Engineer: The surface this antibody Fv covers is mostly helical, with a few loop residues, and mixes charged and hydrophobic side chains. It belongs to a Sesamum reverse transcriptase RNase H-like domain-containing protein.

The target sequence is: MKSYLMKPPVLVAPIHGRHLILYVAAQESSVGILLAQKNDEGKENSVYYLSRTMTPNELKYSPIEKLCLALIFAIQKLKHYFQSHSIHLVSKANPLKYVMTKPILLDRLARWYLQLQ

The starting Fv is: VH: EVQLQESGPSLVKPSQTLSLTCSVTGDSIKSFRWSWIRKFPGNKLEYMGYILIYGITFYHPSLKSRISITRDTSKNQYYLQLNSVTTEDTATYYCASRYGDVWGAGTTVTVSS VL: DIVLTQSPATLSVTPGDSVSLSCRASQSVSSYLHWYQQKSHESPRLLIKYASTLASGIPSRFSGSGSGTDFTLSINSVETEDFGMYFCQQDYENPFTFGGGTKLEIK

Predicted complex (target, then binder):
């Protein structure tokens, strides 16, 4: 688990025309996202880093439901990145199959690829 | 206090679509988990599926091709649609709130010619 | 699919007895295991949520224990109103599933 929920990383502007890497995770009481991109040397630079606390009702959701919350949070906050880049989603499970059945939640122009951790 | 009430037909012919409504009072259906569960003759319970916040749906894989769960937040109602029913779909259908703490009274649906 | 196996299928007791009902999951469900009571002609009633938390309005003679794959519902000093069906249910992994039930009946 990346520790981005504890402090924000140094932000780097994304390189146009390269895919972005989106990490989503759910902790006990929070959801977190990290948007990253590989540079020319193959090193991942952090582009954007967010977290939020879960509401009392969300705390009782199942693990896959919590990952869906994290993915929706990313879509709502980062949609301008998703409109202009392909997205490689990194997650412990596959929330895409549930969220992608709701096209109003996803930008139709974004290309998504799933990478399981 | 949250209350749920199922409504819909008690008799449906094979190959038709079963449509049920759950009317919810005392809480908003915009958040939480709102479920459809059925009990077959012989006391077997099946968790058919549910609708979560943002309208995300989860369905039992055996029903995936035939089931639809939708909602109308302005009426505070959510719906079950089960296509192409057979006699094996004869059951008592329940709607249930959140974490299973409130259930409707149930509606018995018979699928028969 | 996670299979929940309840035992025994039927439990015949006299009011005042203390009993334990078993639910075994085919794989870990962590603590995402819930217990329901259903009496004849009634809707299911939540008794225990998340393995061990007593639901609102449920008498303290009911208790739950376990985690992972092995879960127990205990009733201390069964009362006449407790006879009926008991189901366990998991919401850890889709599809959510129920056990086959245990019938608690008067001896």

Analyst: Every structure and outcome here is computed, with no experimental measurement behind it. Numbering runs sequentially along each chain rather than by an antibody scheme.

Engineer: What does heavy-chain p.Ser31Asn/p.Ile53Phe do to the starting design?

Analyst: Predicted affinity rises, and this variant becomes the baseline. In CDR-H2, Ile53 rests against target Tyr61 and Leu69; phenylalanine keeps both and also reaches target Cys68 and Ile72. In CDR-H1, Asn31 grazes target Tyr61, where serine has no stable contact. The larger ring plausibly covers the hydrophobic helix face better, although the two substitutions are not separated.

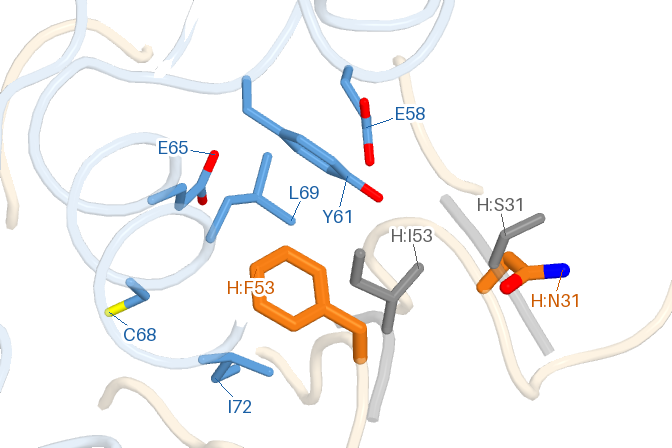
Heavy-chain p.Ser31Asn/p.Ile53Phe, with old side chains gray, new ones orange, and target residues, including Tyr61, Cys68, Leu69 and Ile72, blue. Here and below, any dashes link polar atoms that lie close in one sampled model; the text counts only contacts that most of the models share.

Engineer: And heavy-chain p.Phe53Ile/p.Arg98Val?

Analyst: It comes out far behind in the prediction, with no reliable binding arrangement. It removes the ring just gained, along with a CDR-H3 arginine that has no steady partner on the target. Since the starting design docks with Ile53, Arg98 may support the loop indirectly, but that is an inference.

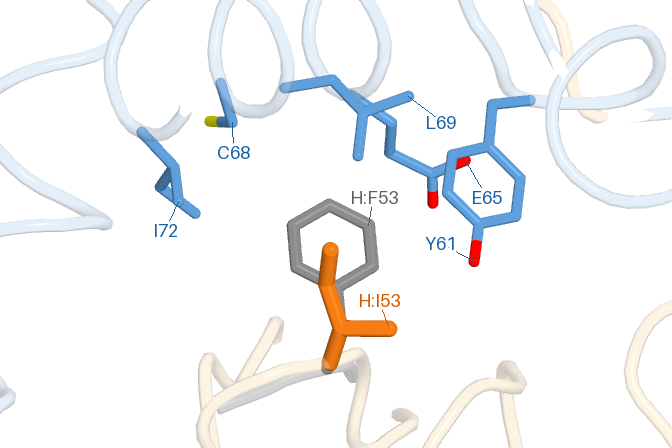
Heavy-chain p.Phe53Ile beside target Tyr61, Cys68, Leu69 and Ile72.

Engineer: How about heavy-chain p.Leu52Pro/p.Tyr54Glu/light-chain p.Tyr32Asn?

Analyst: Predicted affinity falls sharply, and the Fv cannot be placed with confidence. In the baseline's CDR-H2, Leu52 lies against target Tyr61 and Glu65, while Tyr54 covers target Ile72 and Leu105 and hydrogen-bonds to Gln76. Tyr32 of CDR-L1 bonds to target Lys66 and the Tyr61 backbone. Proline may distort its loop, and the shorter polar residues probably cannot replace the tyrosines.

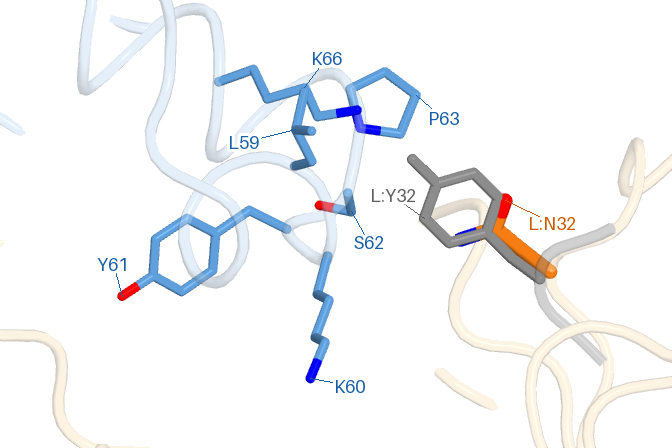
Light-chain p.Tyr32Asn, overlaid on the earlier design's pose, near target Tyr61, Ser62 and Lys66.

Engineer: What happens with heavy-chain p.Phe32Arg/p.Tyr54Thr?

Analyst: The pair is computed to be strongly unfavorable, leaving no dependable complex to inspect. Baseline Phe32 in CDR-H1 leans on target Asn57, and its backbone bonds to target Tyr61. Arginine brings charge there, while threonine is probably too short to span target Ile72, Gln76 and Leu105. Either could be responsible.

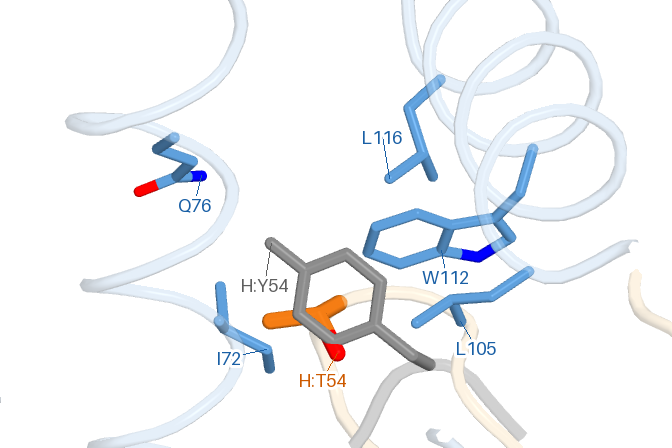
Heavy-chain p.Tyr54Thr with target Ile72, Gln76 and Leu105.

Engineer: What about heavy-chain p.Leu52Trp/p.Thr57Ile/light-chain p.Tyr92Trp?

Analyst: That variant comes out behind in the prediction. Heavy-chain Trp52 adds target Cys68 and Leu69 to leucine's contacts, heavy-chain Ile57 only skims the surface, and light-chain Trp92 in CDR-L3 stays on target Pro63. However, heavy-chain Phe53 loses target Cys68, heavy-chain Phe32 loses its backbone bond, and light-chain Tyr32 leaves target Ser62. The added bulk may displace neighbors that already fit.

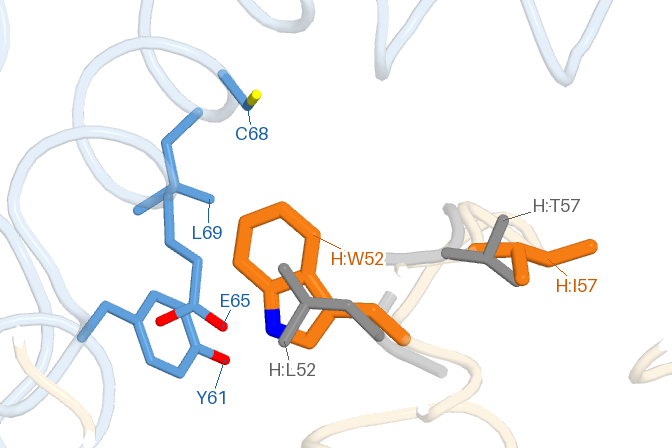
Heavy-chain p.Leu52Trp/p.Thr57Ile with target Tyr61, Glu65, Cys68 and Leu69.

Engineer: And light-chain p.Tyr50Gly by itself?

Analyst: It is computed to be favorable and is carried into the baseline. Tyr50 in CDR-L2 touches target Lys60 and hydrogen-bonds to its backbone, whereas glycine makes no lasting contact. The contacts do not explain the gain, though removing the ring might let nearby loops settle more comfortably.

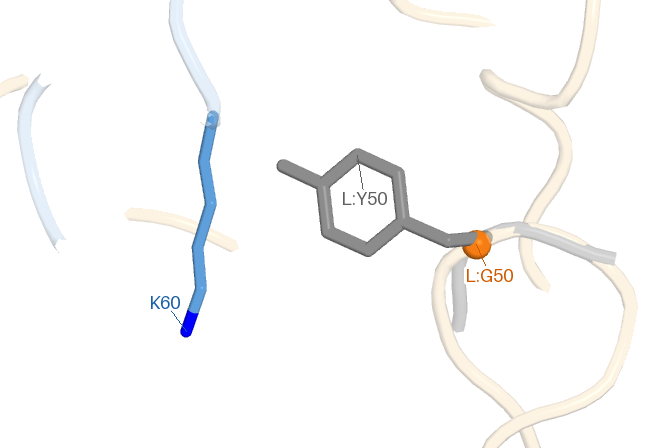
Light-chain p.Tyr50Gly next to target Lys60.

Engineer: Where does heavy-chain p.Phe32Tyr/p.Tyr99Phe/light-chain p.Asn94Tyr land?

Analyst: Ahead in the prediction, so all three substitutions enter the baseline. Heavy-chain Tyr32 keeps phenylalanine's contacts and adds a hydrogen bond to target Asn57. In CDR-H3, Phe99 gives up a bond to that asparagine's backbone but nestles against target Asn57 and Tyr61 as well as Lys60. In CDR-L3, Tyr94 loses a faint contact with target Ile64. The hydroxyl may be more useful at heavy-chain 32 than at 99, but this variant cannot apportion the credit.

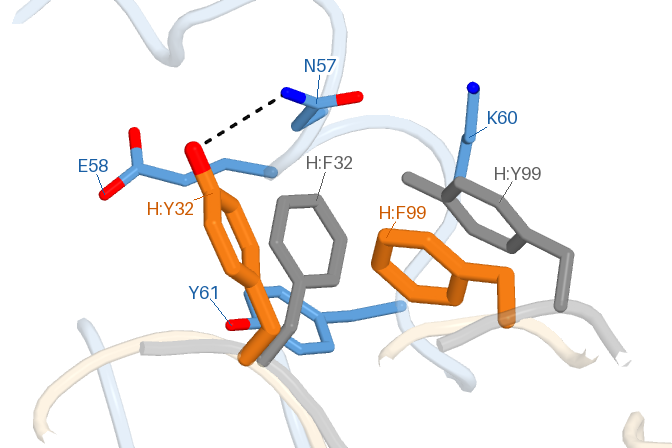
Heavy-chain p.Phe32Tyr/p.Tyr99Phe around target Asn57, Lys60 and Tyr61.

Engineer: What comes of heavy-chain p.Gly55His/p.Ile56Val/light-chain p.Tyr32Phe?

Analyst: A large fall in predicted affinity. In CDR-H2, His55 lacks glycine's backbone bond to target Lys102, and Val56 keeps target Tyr98 but trades Val99 and Leu105 for Cys68. Light-chain Phe32, having no hydroxyl, loses the bonds to target Tyr61 and Lys66 and merely brushes the surface. Heavy-chain Tyr32 also loses its bond to target Asn57, so the cost may be spread across several loops.

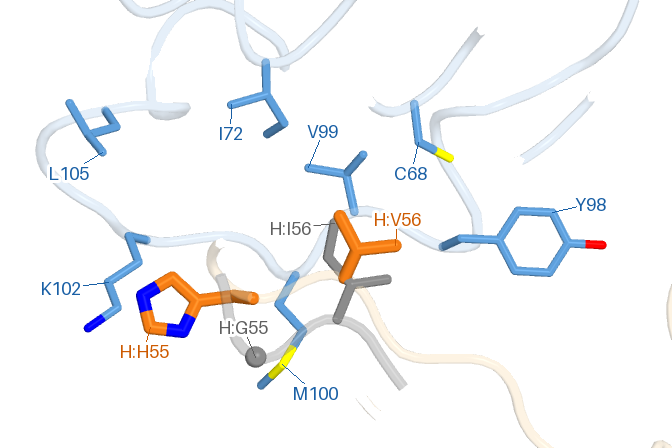
Heavy-chain p.Gly55His/p.Ile56Val among target Cys68, Tyr98, Val99, Lys102 and Leu105.

Engineer: How does heavy-chain p.Asn31Ser/p.Phe99Tyr compare?

Analyst: It is computed to be unfavorable. Heavy-chain residue 31 only grazes target Tyr61 either way. Heavy-chain Tyr99 regains its bond to the target Asn57 backbone but no longer packs against that residue. Packing may be worth more here, although both reversions could contribute.

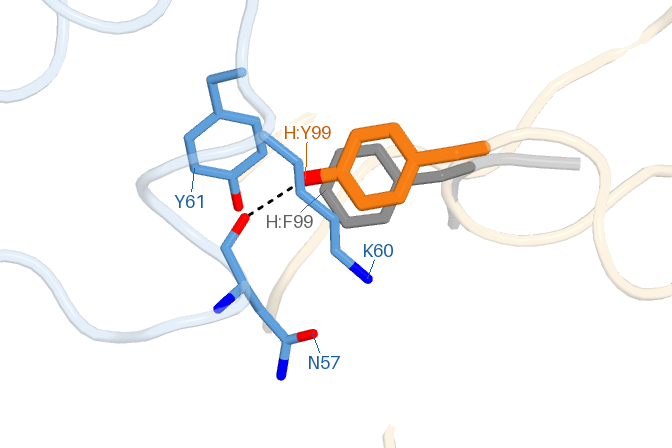
Heavy-chain p.Phe99Tyr facing target Asn57, Lys60 and Tyr61.

Engineer: And heavy-chain p.Tyr54Lys/light-chain p.Tyr92Met?

Analyst: Predicted affinity falls steeply. Heavy-chain Lys54 still touches target Ile72 but loses Leu105 and the bond to Gln76. Light-chain Met92 keeps target Pro63, which light-chain Tyr32 now contacts too. The lost contacts suggest that a flexible, charged chain is a poor stand-in for the heavy-chain ring, though methionine's effect is not isolated.

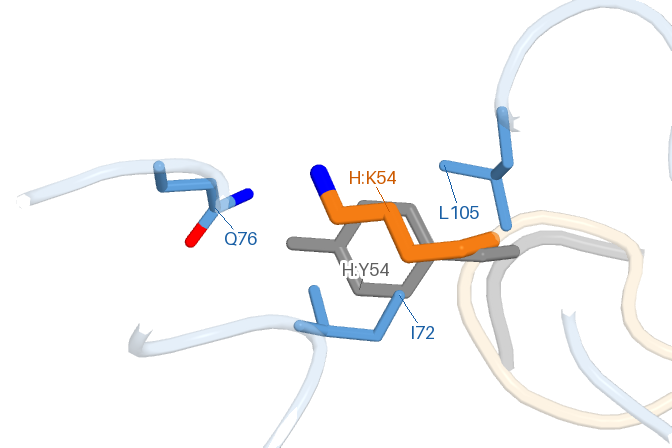
Heavy-chain p.Tyr54Lys beside target Ile72, Gln76 and Leu105.

Engineer: What does heavy-chain p.Tyr32Leu/p.Tyr50Arg/light-chain p.Tyr32Gln give?

Analyst: A variant far behind in the prediction, with no trustworthy docking. All three tyrosines make hydrogen bonds in the baseline, including heavy-chain Tyr50 in CDR-H2 to target Glu65. Arginine might seem to suit that glutamate, but heavy-chain Arg33 already forms a salt bridge with it, and another positive charge could crowd the site.

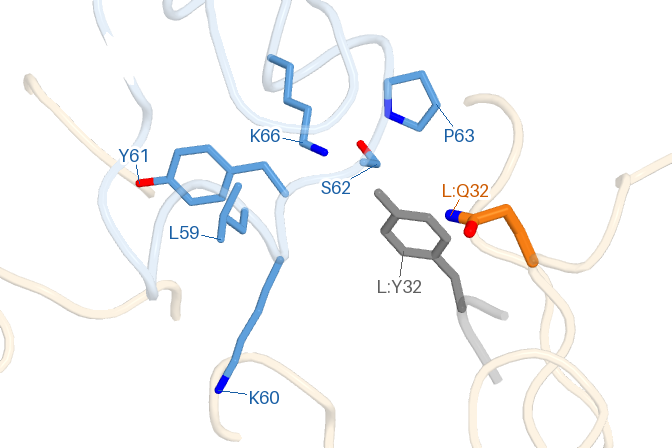
Light-chain p.Tyr32Gln near target Tyr61, Ser62 and Lys66.

Engineer: How about heavy-chain p.Arg33Pro/p.Phe58Gly/light-chain p.Phe96His?

Analyst: This is computed to be highly unfavorable, and the binding geometry is unresolved. Proline removes the CDR-H1 salt bridge to target Glu65, and glycine removes the CDR-H2 ring lying on target Ile64 and Tyr98. Phe96 in CDR-L3 has only marginal contact with target Glu65. Losing charge pairing and hydrophobic cover together is a likely explanation.

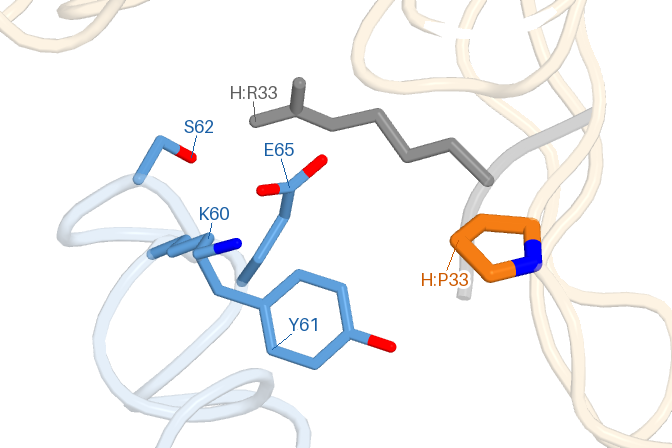
Heavy-chain p.Arg33Pro, superimposed on the earlier design's pose, with target Tyr61, Ser62 and Glu65.

Engineer: What about heavy-chain p.Arg33Asp/p.Phe99Arg/light-chain p.Tyr32Phe?

Analyst: Predicted affinity falls a long way. Heavy-chain Asp33 bonds to target Tyr61 instead of pairing with Glu65, and heavy-chain Arg99 bonds to target Asn57 but puts positive charge beside Lys60. Residue 32 of each binder chain loses its hydrogen bonds. Heavy-chain Arg98 picks up the salt bridge to target Glu65 and CDR-H2 gains some packing, apparently too little to compensate.

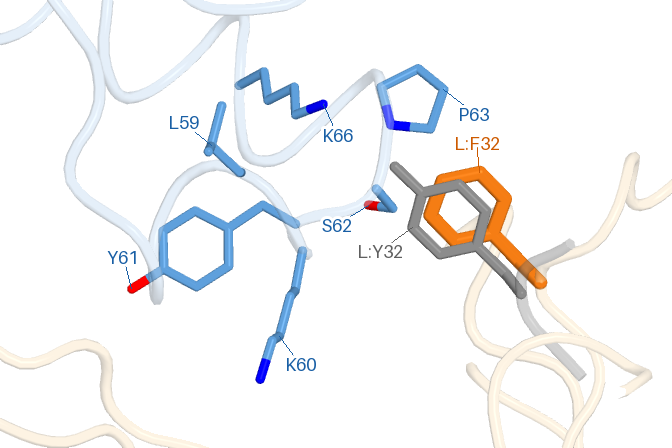
Light-chain p.Tyr32Phe alongside target Tyr61, Ser62 and Lys66.

Engineer: And light-chain p.Tyr92Ile alone?

Analyst: Predicted affinity is essentially unchanged, and the baseline keeps tyrosine. Both side chains sit against target Pro63, which suggests that this contact can use a nonpolar surface without needing an aromatic ring.

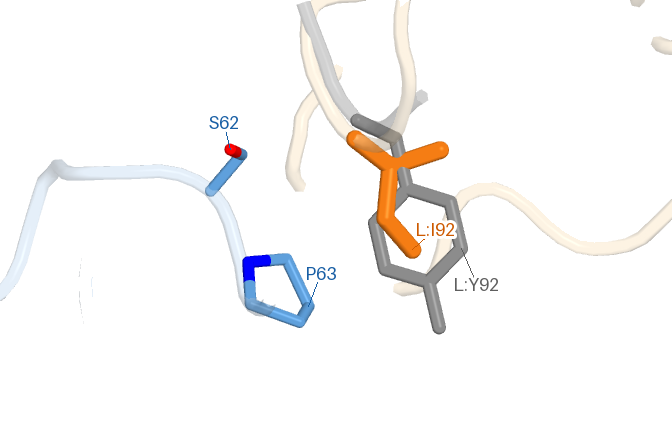
Light-chain p.Tyr92Ile by target Ser62 and Pro63.

Engineer: How does heavy-chain p.Tyr32Val/p.Tyr54Asp/light-chain p.Tyr32Ile fare?

Analyst: It comes out far behind, and the prediction finds no convincing placement. Valine and isoleucine cannot make the tyrosines' side-chain hydrogen bonds to target Asn57, Tyr61 and Lys66. Aspartate would also bring charge toward target Ile72 and Leu105, probably a poor match for that hydrophobic patch.

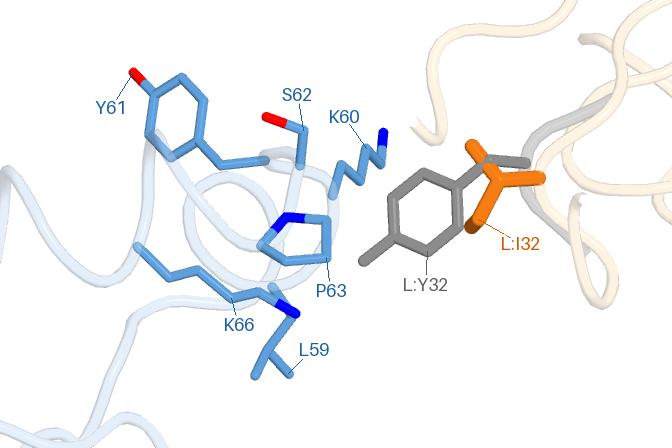
Light-chain p.Tyr32Ile, laid over the earlier design's pose, near target Tyr61, Ser62 and Lys66.

Engineer: What happens with heavy-chain p.Tyr54Lys/p.Phe99Tyr/light-chain p.Phe96Tyr?

Analyst: The combination is computed to be very unfavorable, with a complex too uncertain to read new contacts from. Lysine again replaces the ring covering target Ile72 and Leu105. The other substitutions add hydroxyls near target Asn57 and Glu65, which could be costly to bury, but the separate effects are unknown.

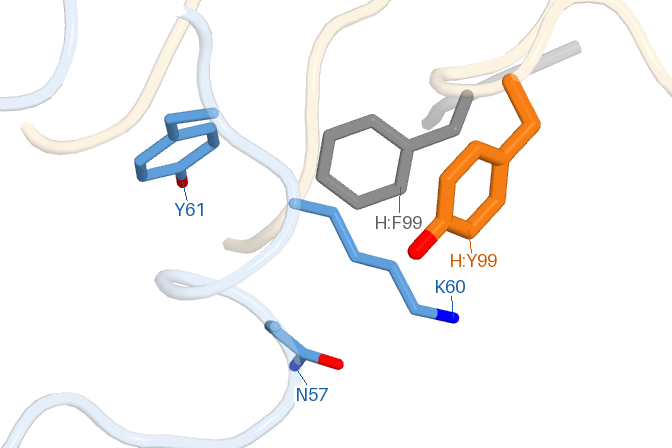
Heavy-chain p.Phe99Tyr with target Asn57, Lys60 and Tyr61.

Engineer: And heavy-chain p.Tyr32Glu/p.Phe53Trp?

Analyst: Predicted affinity falls heavily. Heavy-chain Trp53 retains phenylalanine's partners and adds target Glu65, but heavy-chain Glu32 loses hold of target Asn57 and Tyr61. Light-chain framework Lys49 is no longer close to the like-charged target Lys60, yet that does not rescue the variant. The CDR-H1 loss looks the likelier cause, though tryptophan may also be too bulky.

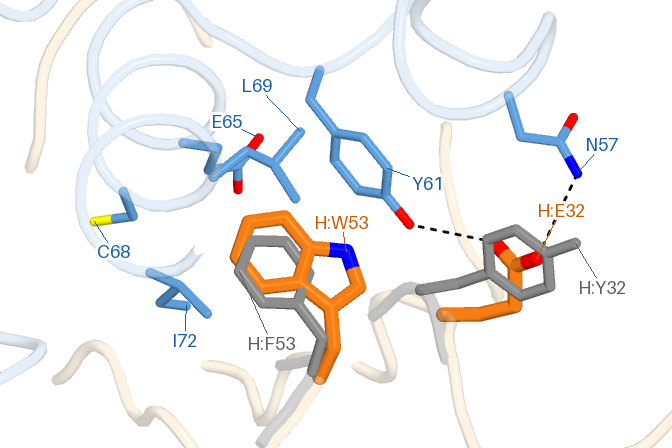
Heavy-chain p.Tyr32Glu/p.Phe53Trp with target Asn57, Tyr61, Glu65, Leu69 and Ile72.

Engineer: What does heavy-chain p.Phe99Tyr do on its own?

Analyst: It comes out behind in the prediction. Tyrosine bonds to the target Asn57 backbone and keeps Lys60, but gives up packing against Asn57 and Tyr61. This isolates the preference for phenylalanine. Satisfying the hydroxyl probably shifts the ring from its better seat.

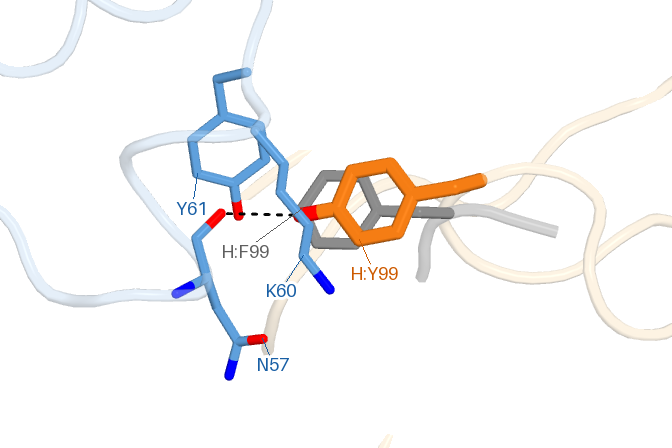
Heavy-chain p.Phe99Tyr next to target Asn57, Lys60 and Tyr61.

Engineer: Which design is best overall?

Analyst: The baseline carrying heavy-chain p.Ser31Asn/p.Phe32Tyr/p.Ile53Phe/p.Tyr99Phe/light-chain p.Tyr50Gly/p.Asn94Tyr. It comes out far ahead of the start in the prediction, with moderate confidence in the modelled interface.

Its sequence is: VH: EVQLQESGPSLVKPSQTLSLTCSVTGDSIKNYRWSWIRKFPGNKLEYMGYILFYGITFYHPSLKSRISITRDTSKNQYYLQLNSVTTEDTATYYCASRFGDVWGAGTTVTVSS VL: DIVLTQSPATLSVTPGDSVSLSCRASQSVSSYLHWYQQKSHESPRLLIKGASTLASGIPSRFSGSGSGTDFTLSINSVETEDFGMYFCQQDYEYPFTFGGGTKLEIK

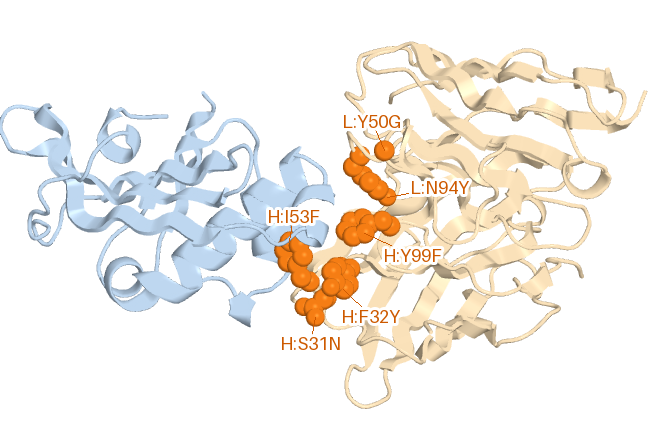
The whole final complex, with the target pale blue, the binder pale orange, and side chains that differ from the start as orange spheres.

Engineer: So what does this target want from a binder?

Analyst: The predictions favor aromatic and hydrophobic cover from heavy-chain CDR-H2: Phe53 over target Cys68, Leu69 and Ile72, and Tyr54 reaching target Leu105 and Gln76, supported by heavy-chain Leu52, Gly55, Ile56 and Phe58. Target Glu65 is met by heavy-chain Arg33 and Tyr50. Around target Asn57 and Tyr61, they favor a hydrogen-bonding tyrosine at position 32 of both binder chains and phenylalanine at heavy-chain 99. Light-chain 50 does better as glycine than tyrosine, while light-chain 92 accepts tyrosine or isoleucine.

They disfavor variants that replace the central rings with short or charged residues, remove heavy-chain Arg33, or add bulk at heavy-chain 52. Those lessons rest on combined substitutions, so they are less certain than the ones at heavy-chain 99 and light-chain 50 and 92. An extra hydrogen bond or contact is best avoided when it costs good packing nearby.